The target is a YunG family protein from Paenibacillus, possibly a single domain of it.

Target sequence: MNTRSFTGTLYDHITAVLLESWSLQTSSKWKADNPALGQCGVTALVVQDHLGGDILKTMTERGWHYYNRINNDVYDFTATQFAGDIEYLHVLSSRADAFSDTNQEQYEALSCKMAELLNGQK

Starting nanobody, numbered sequentially along the chain: QVQLVESGGGLVQAGGSLRLSCAASGFTVSSYSMAWYRQAPGKEREWVAAISRGSGSTKYADSVKGRFTISRDNAKNTVYLQMNSLKPEDTAVYYCYVGSRSGYWGQGTQVTVSA

Predicted starting complex, target first:
Amino acid sequence: MNTRSFTGTLYDHITAVLLESWSLQTSSKWKADNPALGQCGVTALVVQDHLGGDILKTMTERGWHYYNRINNDVYDFTATQFAGDIEYLHVLSSRADAFSDTNQEQYEALSCKMAELLNGQK
Amino acid sequence: QVQLVESGGGLVQAGGSLRLSCAASGFTVSSYSMAWYRQAPGKEREWVAAISRGSGSTKYADSVKGRFTISRDNAKNTVYLQMNSLKPEDTAVYYCYVGSRSGYWGQGTQVTVSA
């Protein structure tokens, strides 16, 4: 995996917020023991809303997998959905492309919950 | 030691064809997803085509769909890019890329398409 070190406080903070935000309302595949499952497109979109940067994609056996590049660092916040390592091709994607992996209802659910937690974190 | 060596580039007239080769060493090409990228002078490197590990599923950038074909020959440990119906805008250095842990690039091969 050629993601940069996940040692930054940004990664840890956003990961904690995402873990609290992911639900059956953000992916029909959500499980308590794999909360990132099915969340990659919706997560890439909402992370971009808050942190900017690019949406990237790579091939997996199940199709395209979406993740983020922020200030030239690569972040895969949903990597834990996979049992093992995946290969990162860093193909440039778009919001429209990532949106094909989710729907408006799921996107609004994650967006709303993320905004609530990030704005109320005091 | 992972190495990727591209070959098969050259000068060709518009409408012509070329086949690029990426000879790999230090790993088995069927075990990793691989891609072709290209970079025109003064432009950012852009993705062209990809082939998945295992099954060999393929994907293409819109600008090359129907004209380019990525494939691999596991016996030769080599990935290919067949380029047909070439256009001047395909002029670039073409790079092979393997998406293993740290990612590895070849040194590239020049393709020049004249009008």

Every structure and binding outcome here is a computational prediction, and none has been measured.

Round 1 makes Y32P+M34I, which is predicted to improve binding. Both positions lie in CDR1. Tyr32 rests against the target's Glu87, whereas proline only grazes it, and residue 34 stays at the edge of the target's Leu89. The nanobody's Ser33 backbone and Ser100 gain hydrogen bonds to Glu87, so the loops may fit around that glutamate better. This pair becomes the current lead.

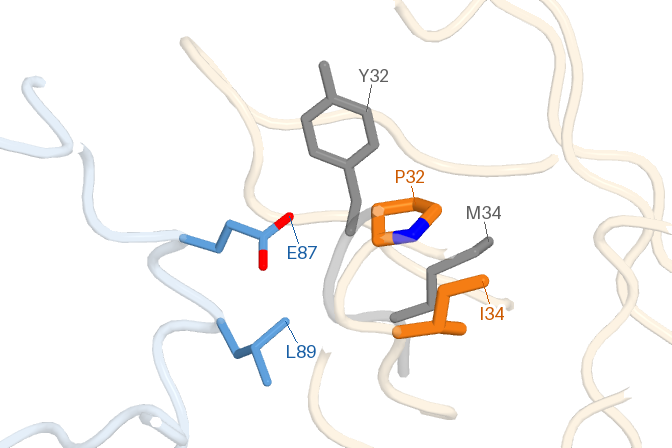
Y32P+M34I beside the target's Glu87 and Leu89, with old side chains in gray, new ones in orange and target residues in blue. Dashes in these pictures mark polar contacts in a single prediction; only those that persist from model to model count as bonds in the text.

Round 2 tries R53M, and predicted affinity is lower. Arg53, in CDR2, lies against the target's Glu87 and forms a salt bridge with it. Methionine is long and flexible but uncharged, and finds no lasting contact. The nanobody's Ser33 also loses contacts with Glu87, as does its Ala50 with the target's Met59. The positive charge seems to matter, and arginine stays.

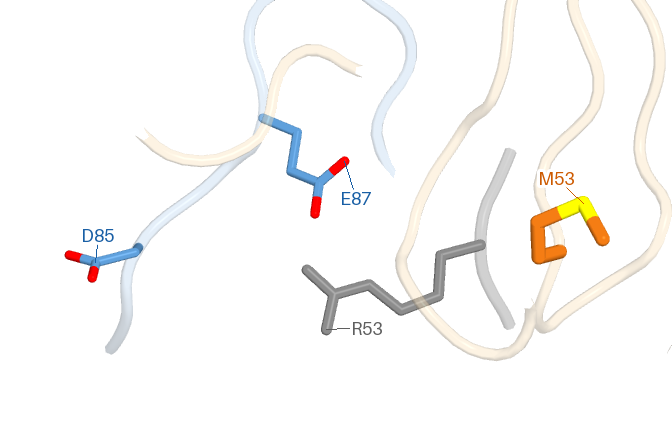
R53M with the target's Asp85 and Glu87.

In round 3, the reversion I34M leaves predicted binding about the same. Either side chain at this CDR1 position merely brushes the target's Leu89. Since this variant is the starting sequence with only Y32P, the first round's gain appears to come from position 32. The current lead keeps Ile34.

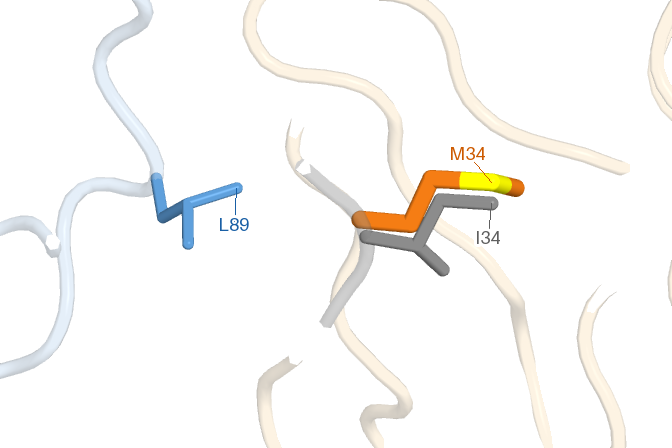
I34M near the target's Leu89.

Round 4 combines A50M+S52R+S102P and underperforms badly in silico. In CDR2, Met50 extends alanine's contact with the target's Met59 to include Leu89, and Arg52 meets Met59 as serine did. Residue 102, in CDR3, has no stable contact either way. The nanobody shifts on the target: its Arg101 reaches the target's Tyr88, but its Ser33 and Ala35 lose their packing against Leu89. Added CDR2 bulk may push it out of place, though no single substitution can be blamed. All three are dropped.

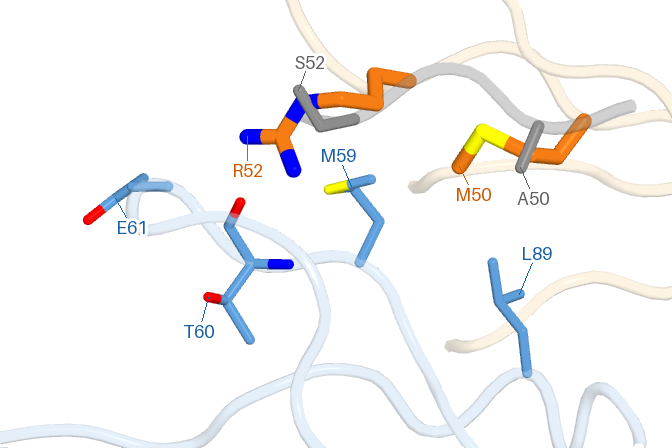
S52R and A50M with the target's Met59, Thr60, Glu61 and Leu89.

With S31T+P32K+S52L in round 5, predicted affinity is higher. In CDR1, Thr31 comes just within reach of the target's Glu87, and Lys32 turns proline's glancing contact with it into packing and a salt bridge. In CDR2, Ser52 touched only the target's Met59, while leucine spreads across Met59, Thr60 and Glu61. The nanobody's Arg53 adds a salt bridge to Glu61, although its Ser33, Ala35 and Ala50 give up some packing. Both charge pairing and wider nonpolar coverage could contribute. All three substitutions enter the current lead.

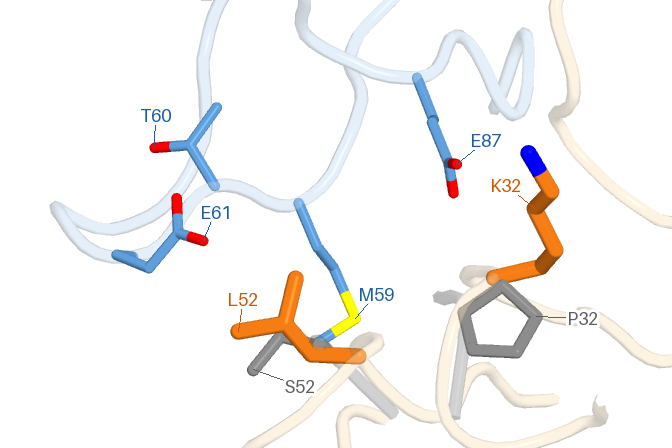
S52L and P32K with the target's Met59, Thr60, Glu61 and Glu87.

Round 6, S102Y+G103P, is predicted to impair binding. Ser102 skims the target's Asn2, but neither new CDR3 residue holds a target contact. The salt bridge from the nanobody's Arg53 to the target's Glu61 disappears too. Replacing a flexible glycine with proline might strain the loop, though the contacts give no direct explanation. The current lead is unchanged.

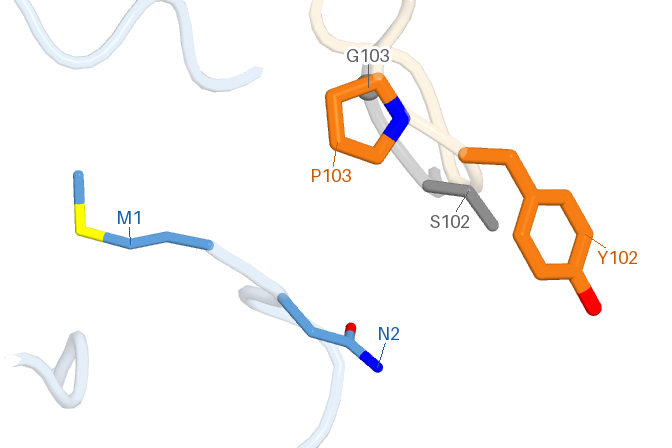
S102Y+G103P near the target's Met1 and Asn2.

Round 7 tests R53K, which performs about as well as the current lead in silico. Lysine keeps arginine's packing and salt bridge with the target's Glu87, along with a hydrogen bond to the backbone of the target's Asp85. It lacks the bridge to Glu61. In CDR1, Lys32 loses its salt bridge to Glu87, and Ser33 trades a backbone hydrogen bond for packing there. Set beside the methionine result, this suggests that position 53 needs a long, positively charged side chain. Arg53 is retained.

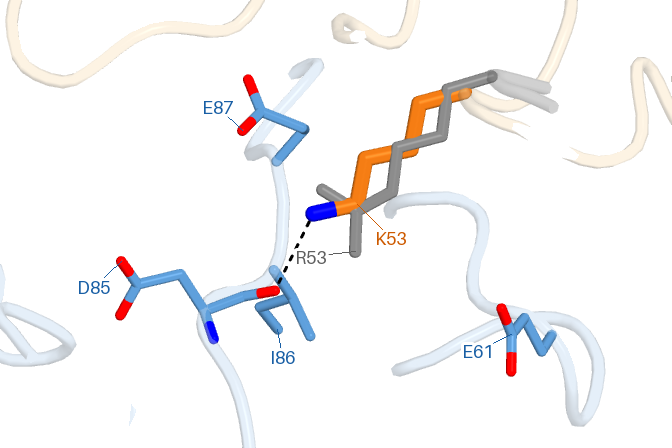
R53K with the target's Glu61, Asp85, Ile86 and Glu87.

For L52W+R53H+S102M in round 8, predicted affinity is much lower. Trp52 covers the same target residues as leucine, Met59 to Glu61. Histidine, shorter than arginine and mostly neutral, loses both salt bridges and the hydrogen bond to the target's Asp85, leaving faint contact with Glu87. In CDR3, Met102 grazes the target's Thr3 and Arg101 gains a backbone hydrogen bond to it. Losing the charge at 53 is a plausible cause, but it is not isolated here. None is kept.

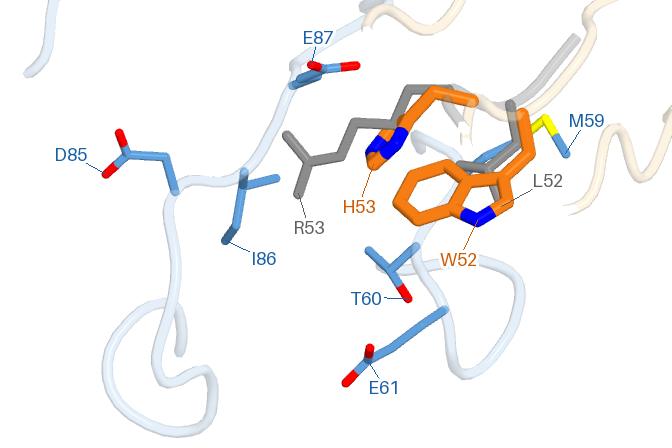
L52W and R53H with the target's Met59 to Glu61 and Asp85 to Glu87.

Round 9 brings Y97L+G99A+R101N, and the variant falls far behind in silico. No reliable binding pose emerges, so only the old CDR3 contacts can be read. Tyr97 lies against the target's Leu89, Gly99 sits close to its Glu87, Tyr88 and Leu89, and Arg101 has no consistent partner. Removing the aromatic ring or adding a methyl group where glycine approaches the target could each hurt. The set is discarded.

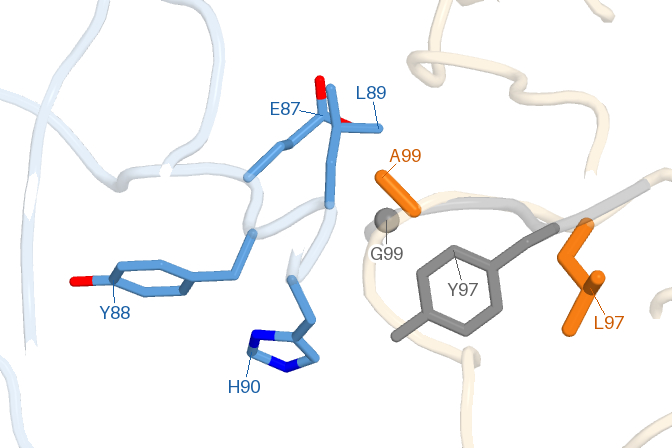
G99A and Y97L beside the target's Glu87, Tyr88, Leu89 and His90.

Round 10 makes K32N alone, with little change in predicted affinity. Asparagine gives up lysine's packing and salt bridge with the target's Glu87 and only brushes it. That bridge therefore looks dispensable, perhaps because the nanobody's Arg53 already pairs with the same glutamate. Lys32 stays in the current lead.

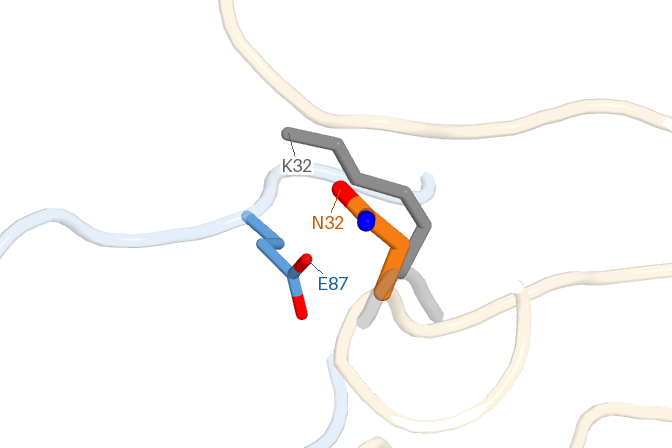
K32N next to the target's Glu87.

I51Y+R53H, in round 11, is predicted to impair binding severely. The CDR2 variant cannot be placed on the target with confidence. Ile51 has only marginal contact with the target's Met59 and normally points into the nanobody's core, where tyrosine may fit poorly. Histidine again removes the arginine that engages the target's Glu61, Asp85 and Glu87. Either could be responsible, and neither is adopted.

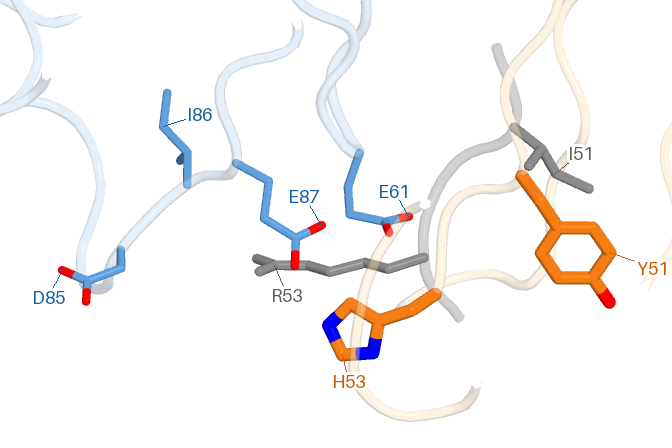
R53H and I51Y with the target's Glu61, Asp85, Ile86 and Glu87.

Round 12 pairs S57E+G99L, and predicted affinity drops sharply. Again there is no trustworthy pose. Ser57 in CDR2 lightly contacts the target's Met59, and glutamate would bring negative charge toward an already acidic surface. Leucine at 99 in CDR3 may crowd the target's Glu87 to Leu89, where glycine fits without a side chain. The current lead stands.

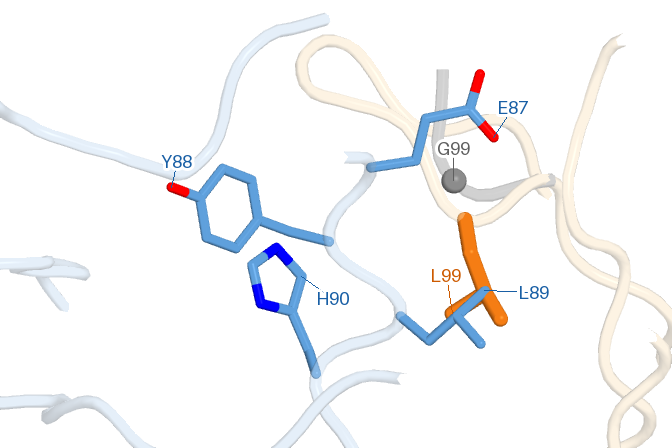
G99L, laid onto the current lead's pose, with the target's Glu87 to His90.

Round 13 is the single substitution L52I, which strongly underperforms in silico. Isoleucine still contacts the target's Met59, Thr60 and Glu61. The only loss is the salt bridge from the nanobody's Arg53 to Glu61, which R53K gave up without penalty, so the contacts do not account for so large a drop. Isoleucine branches closer to the backbone than leucine, and that shape may suit this part of CDR2 poorly. Leu52 remains.

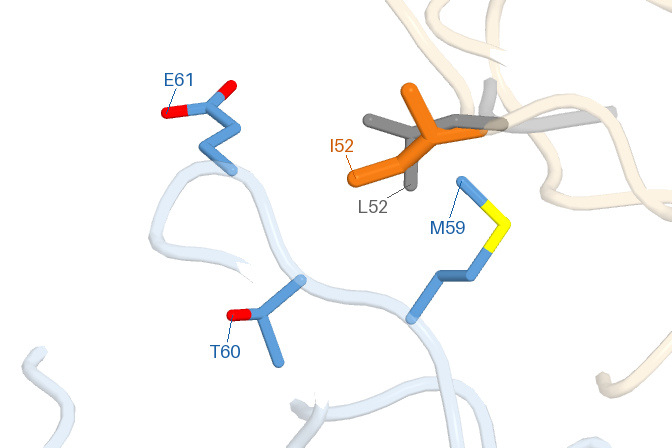
L52I against the target's Met59, Thr60 and Glu61.

In round 14, S57L+S102I+G103S is predicted to weaken binding. Leu57 in CDR2 makes fuller contact with the target's Met59 than serine did, while the two new CDR3 residues hold none. The nanobody loses the salt bridges from Lys32 to the target's Glu87 and from Arg53 to its Glu61, plus Ser33's contact with its Leu89. The extra nonpolar contact apparently fails to offset changes elsewhere, and the set is left out.

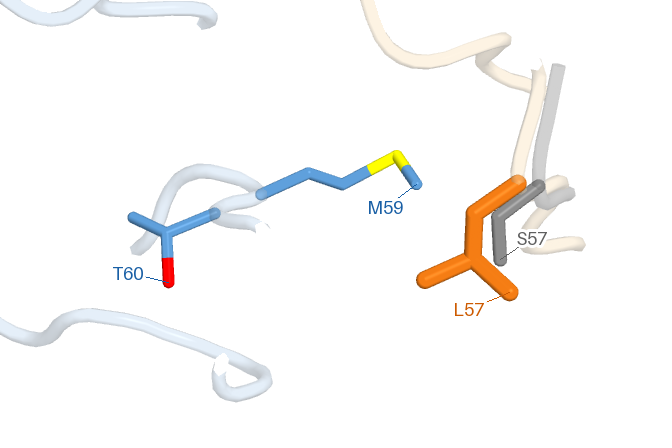
S57L with the target's Met59 and Thr60.

Round 15 rewrites CDR1 with T31D+K32S+S33R, giving far lower predicted affinity. The complex has no dependable pose. In the current lead, Ser33 hydrogen bonds through its backbone to the target's Glu87 and nestles against its Leu89, a space that arginine may overfill. Asp31 would put a negative charge near Glu87 just as Ser32 removes a positive one. None carries forward.

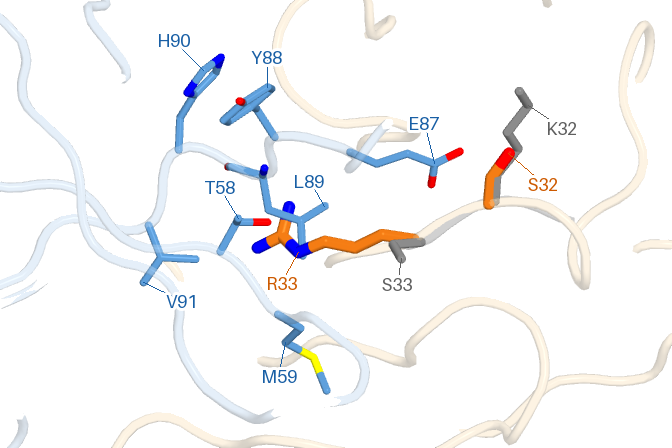
S33R and K32S, laid onto the current lead's pose, with the target's Thr58, Met59 and Glu87 to Val91.

Round 16 tries K32N+T58V+Y97M, which underperforms in silico. Asn32 again loses the salt bridge to the target's Glu87, residue 58 in CDR2 stays at the fringe of the target's Met59, and Met97 in CDR3 still meets its Leu89. The nanobody's Ser100 gains contact with Glu87, while Arg53 loses its bridge to the target's Glu61. Because K32N was neutral alone, suspicion falls on the other two; methionine may cover Leu89 less well than a flat ring. The current lead is kept.

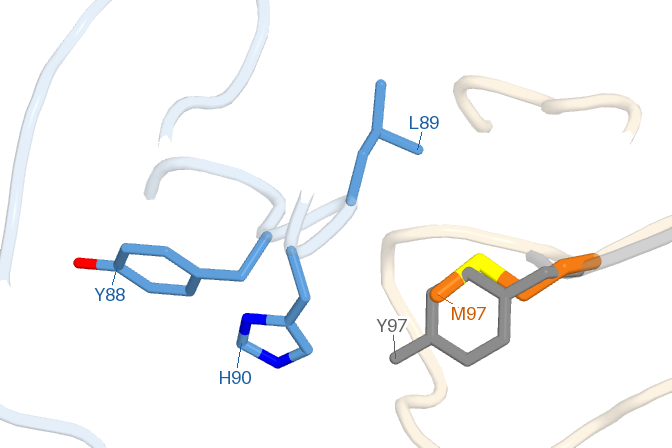
Y97M with the target's Tyr88, Leu89 and His90.

Round 17 tests S102P by itself, and it is predicted to improve binding. Proline gives up serine's faint contact with the target's Asn2, and the nanobody's Lys32 loses its salt bridge to the target's Glu87, so these changes do not explain the gain. Proline may stiffen CDR3 in a useful shape. The result also suggests that the CDR2 substitutions caused the drop in round 4, although the background differed. Pro102 joins the current lead.

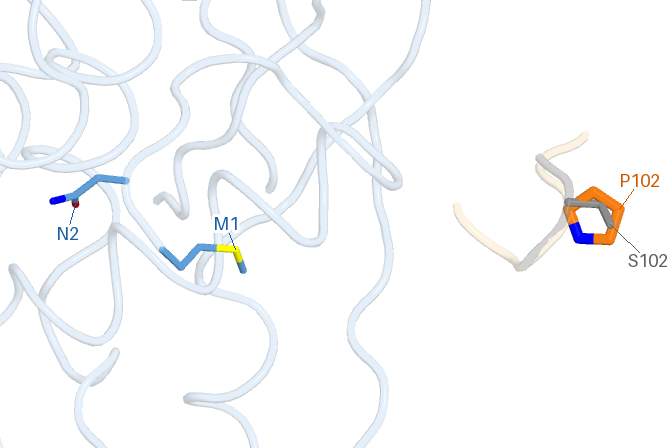
S102P near the target's Met1 and Asn2.

The best design overall carries S31T+Y32K+M34I+S52L+S102P. It far outperforms the starting nanobody in silico, and its interface is predicted with confidence.

Final sequence: QVQLVESGGGLVQAGGSLRLSCAASGFTVSTKSIAWYRQAPGKEREWVAAILRGSGSTKYADSVKGRFTISRDNAKNTVYLQMNSLKPEDTAVYYCYVGSRPGYWGQGTQVTVSA

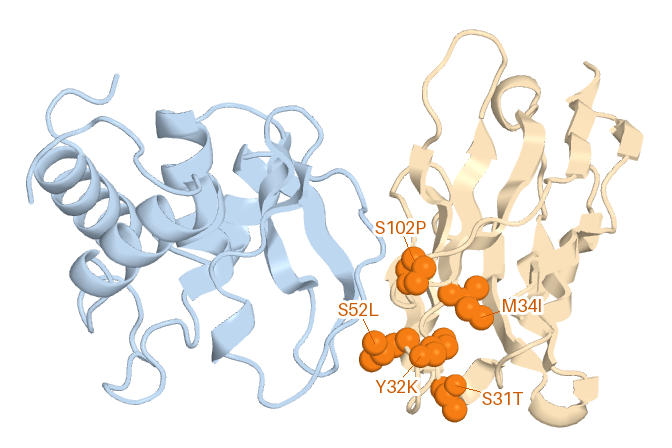
The final complex, with the target in pale blue, the nanobody in pale orange and side chains that differ from the start as orange spheres.

The predictions favor a binder that engages two stretches of this target, Met59 to Trp64 and Asp85 to Val91. Position 53 wants arginine or lysine to pair with the target's Glu87 and reach the Asp85 backbone, while a second positive charge at 32 is optional. Leucine is the preferred cover for the target's Met59 to Glu61 from position 52. A small Ser33 hydrogen bonds to Glu87 and flanks the target's Leu89 together with Tyr97, while Arg101 lies against the target's Tyr88 and proline is favored at 102.

Three nanobody framework residues, never varied here, complete the modelled interface. Tyr37 hydrogen bonds to the target's backbone at Leu89 and His90, Trp47 covers its Trp64 and Val91, and Lys59 lies along its Met59 and Trp64.

The clearest things to avoid in the nanobody are an uncharged residue at 53 and isoleucine at 52. With less certainty, since these were tested only in combinations, the predictions also disfavor more bulk at 33, 50, 51 or 99, replacing Tyr97 or Gly103, and acidic residues at 31 or 57.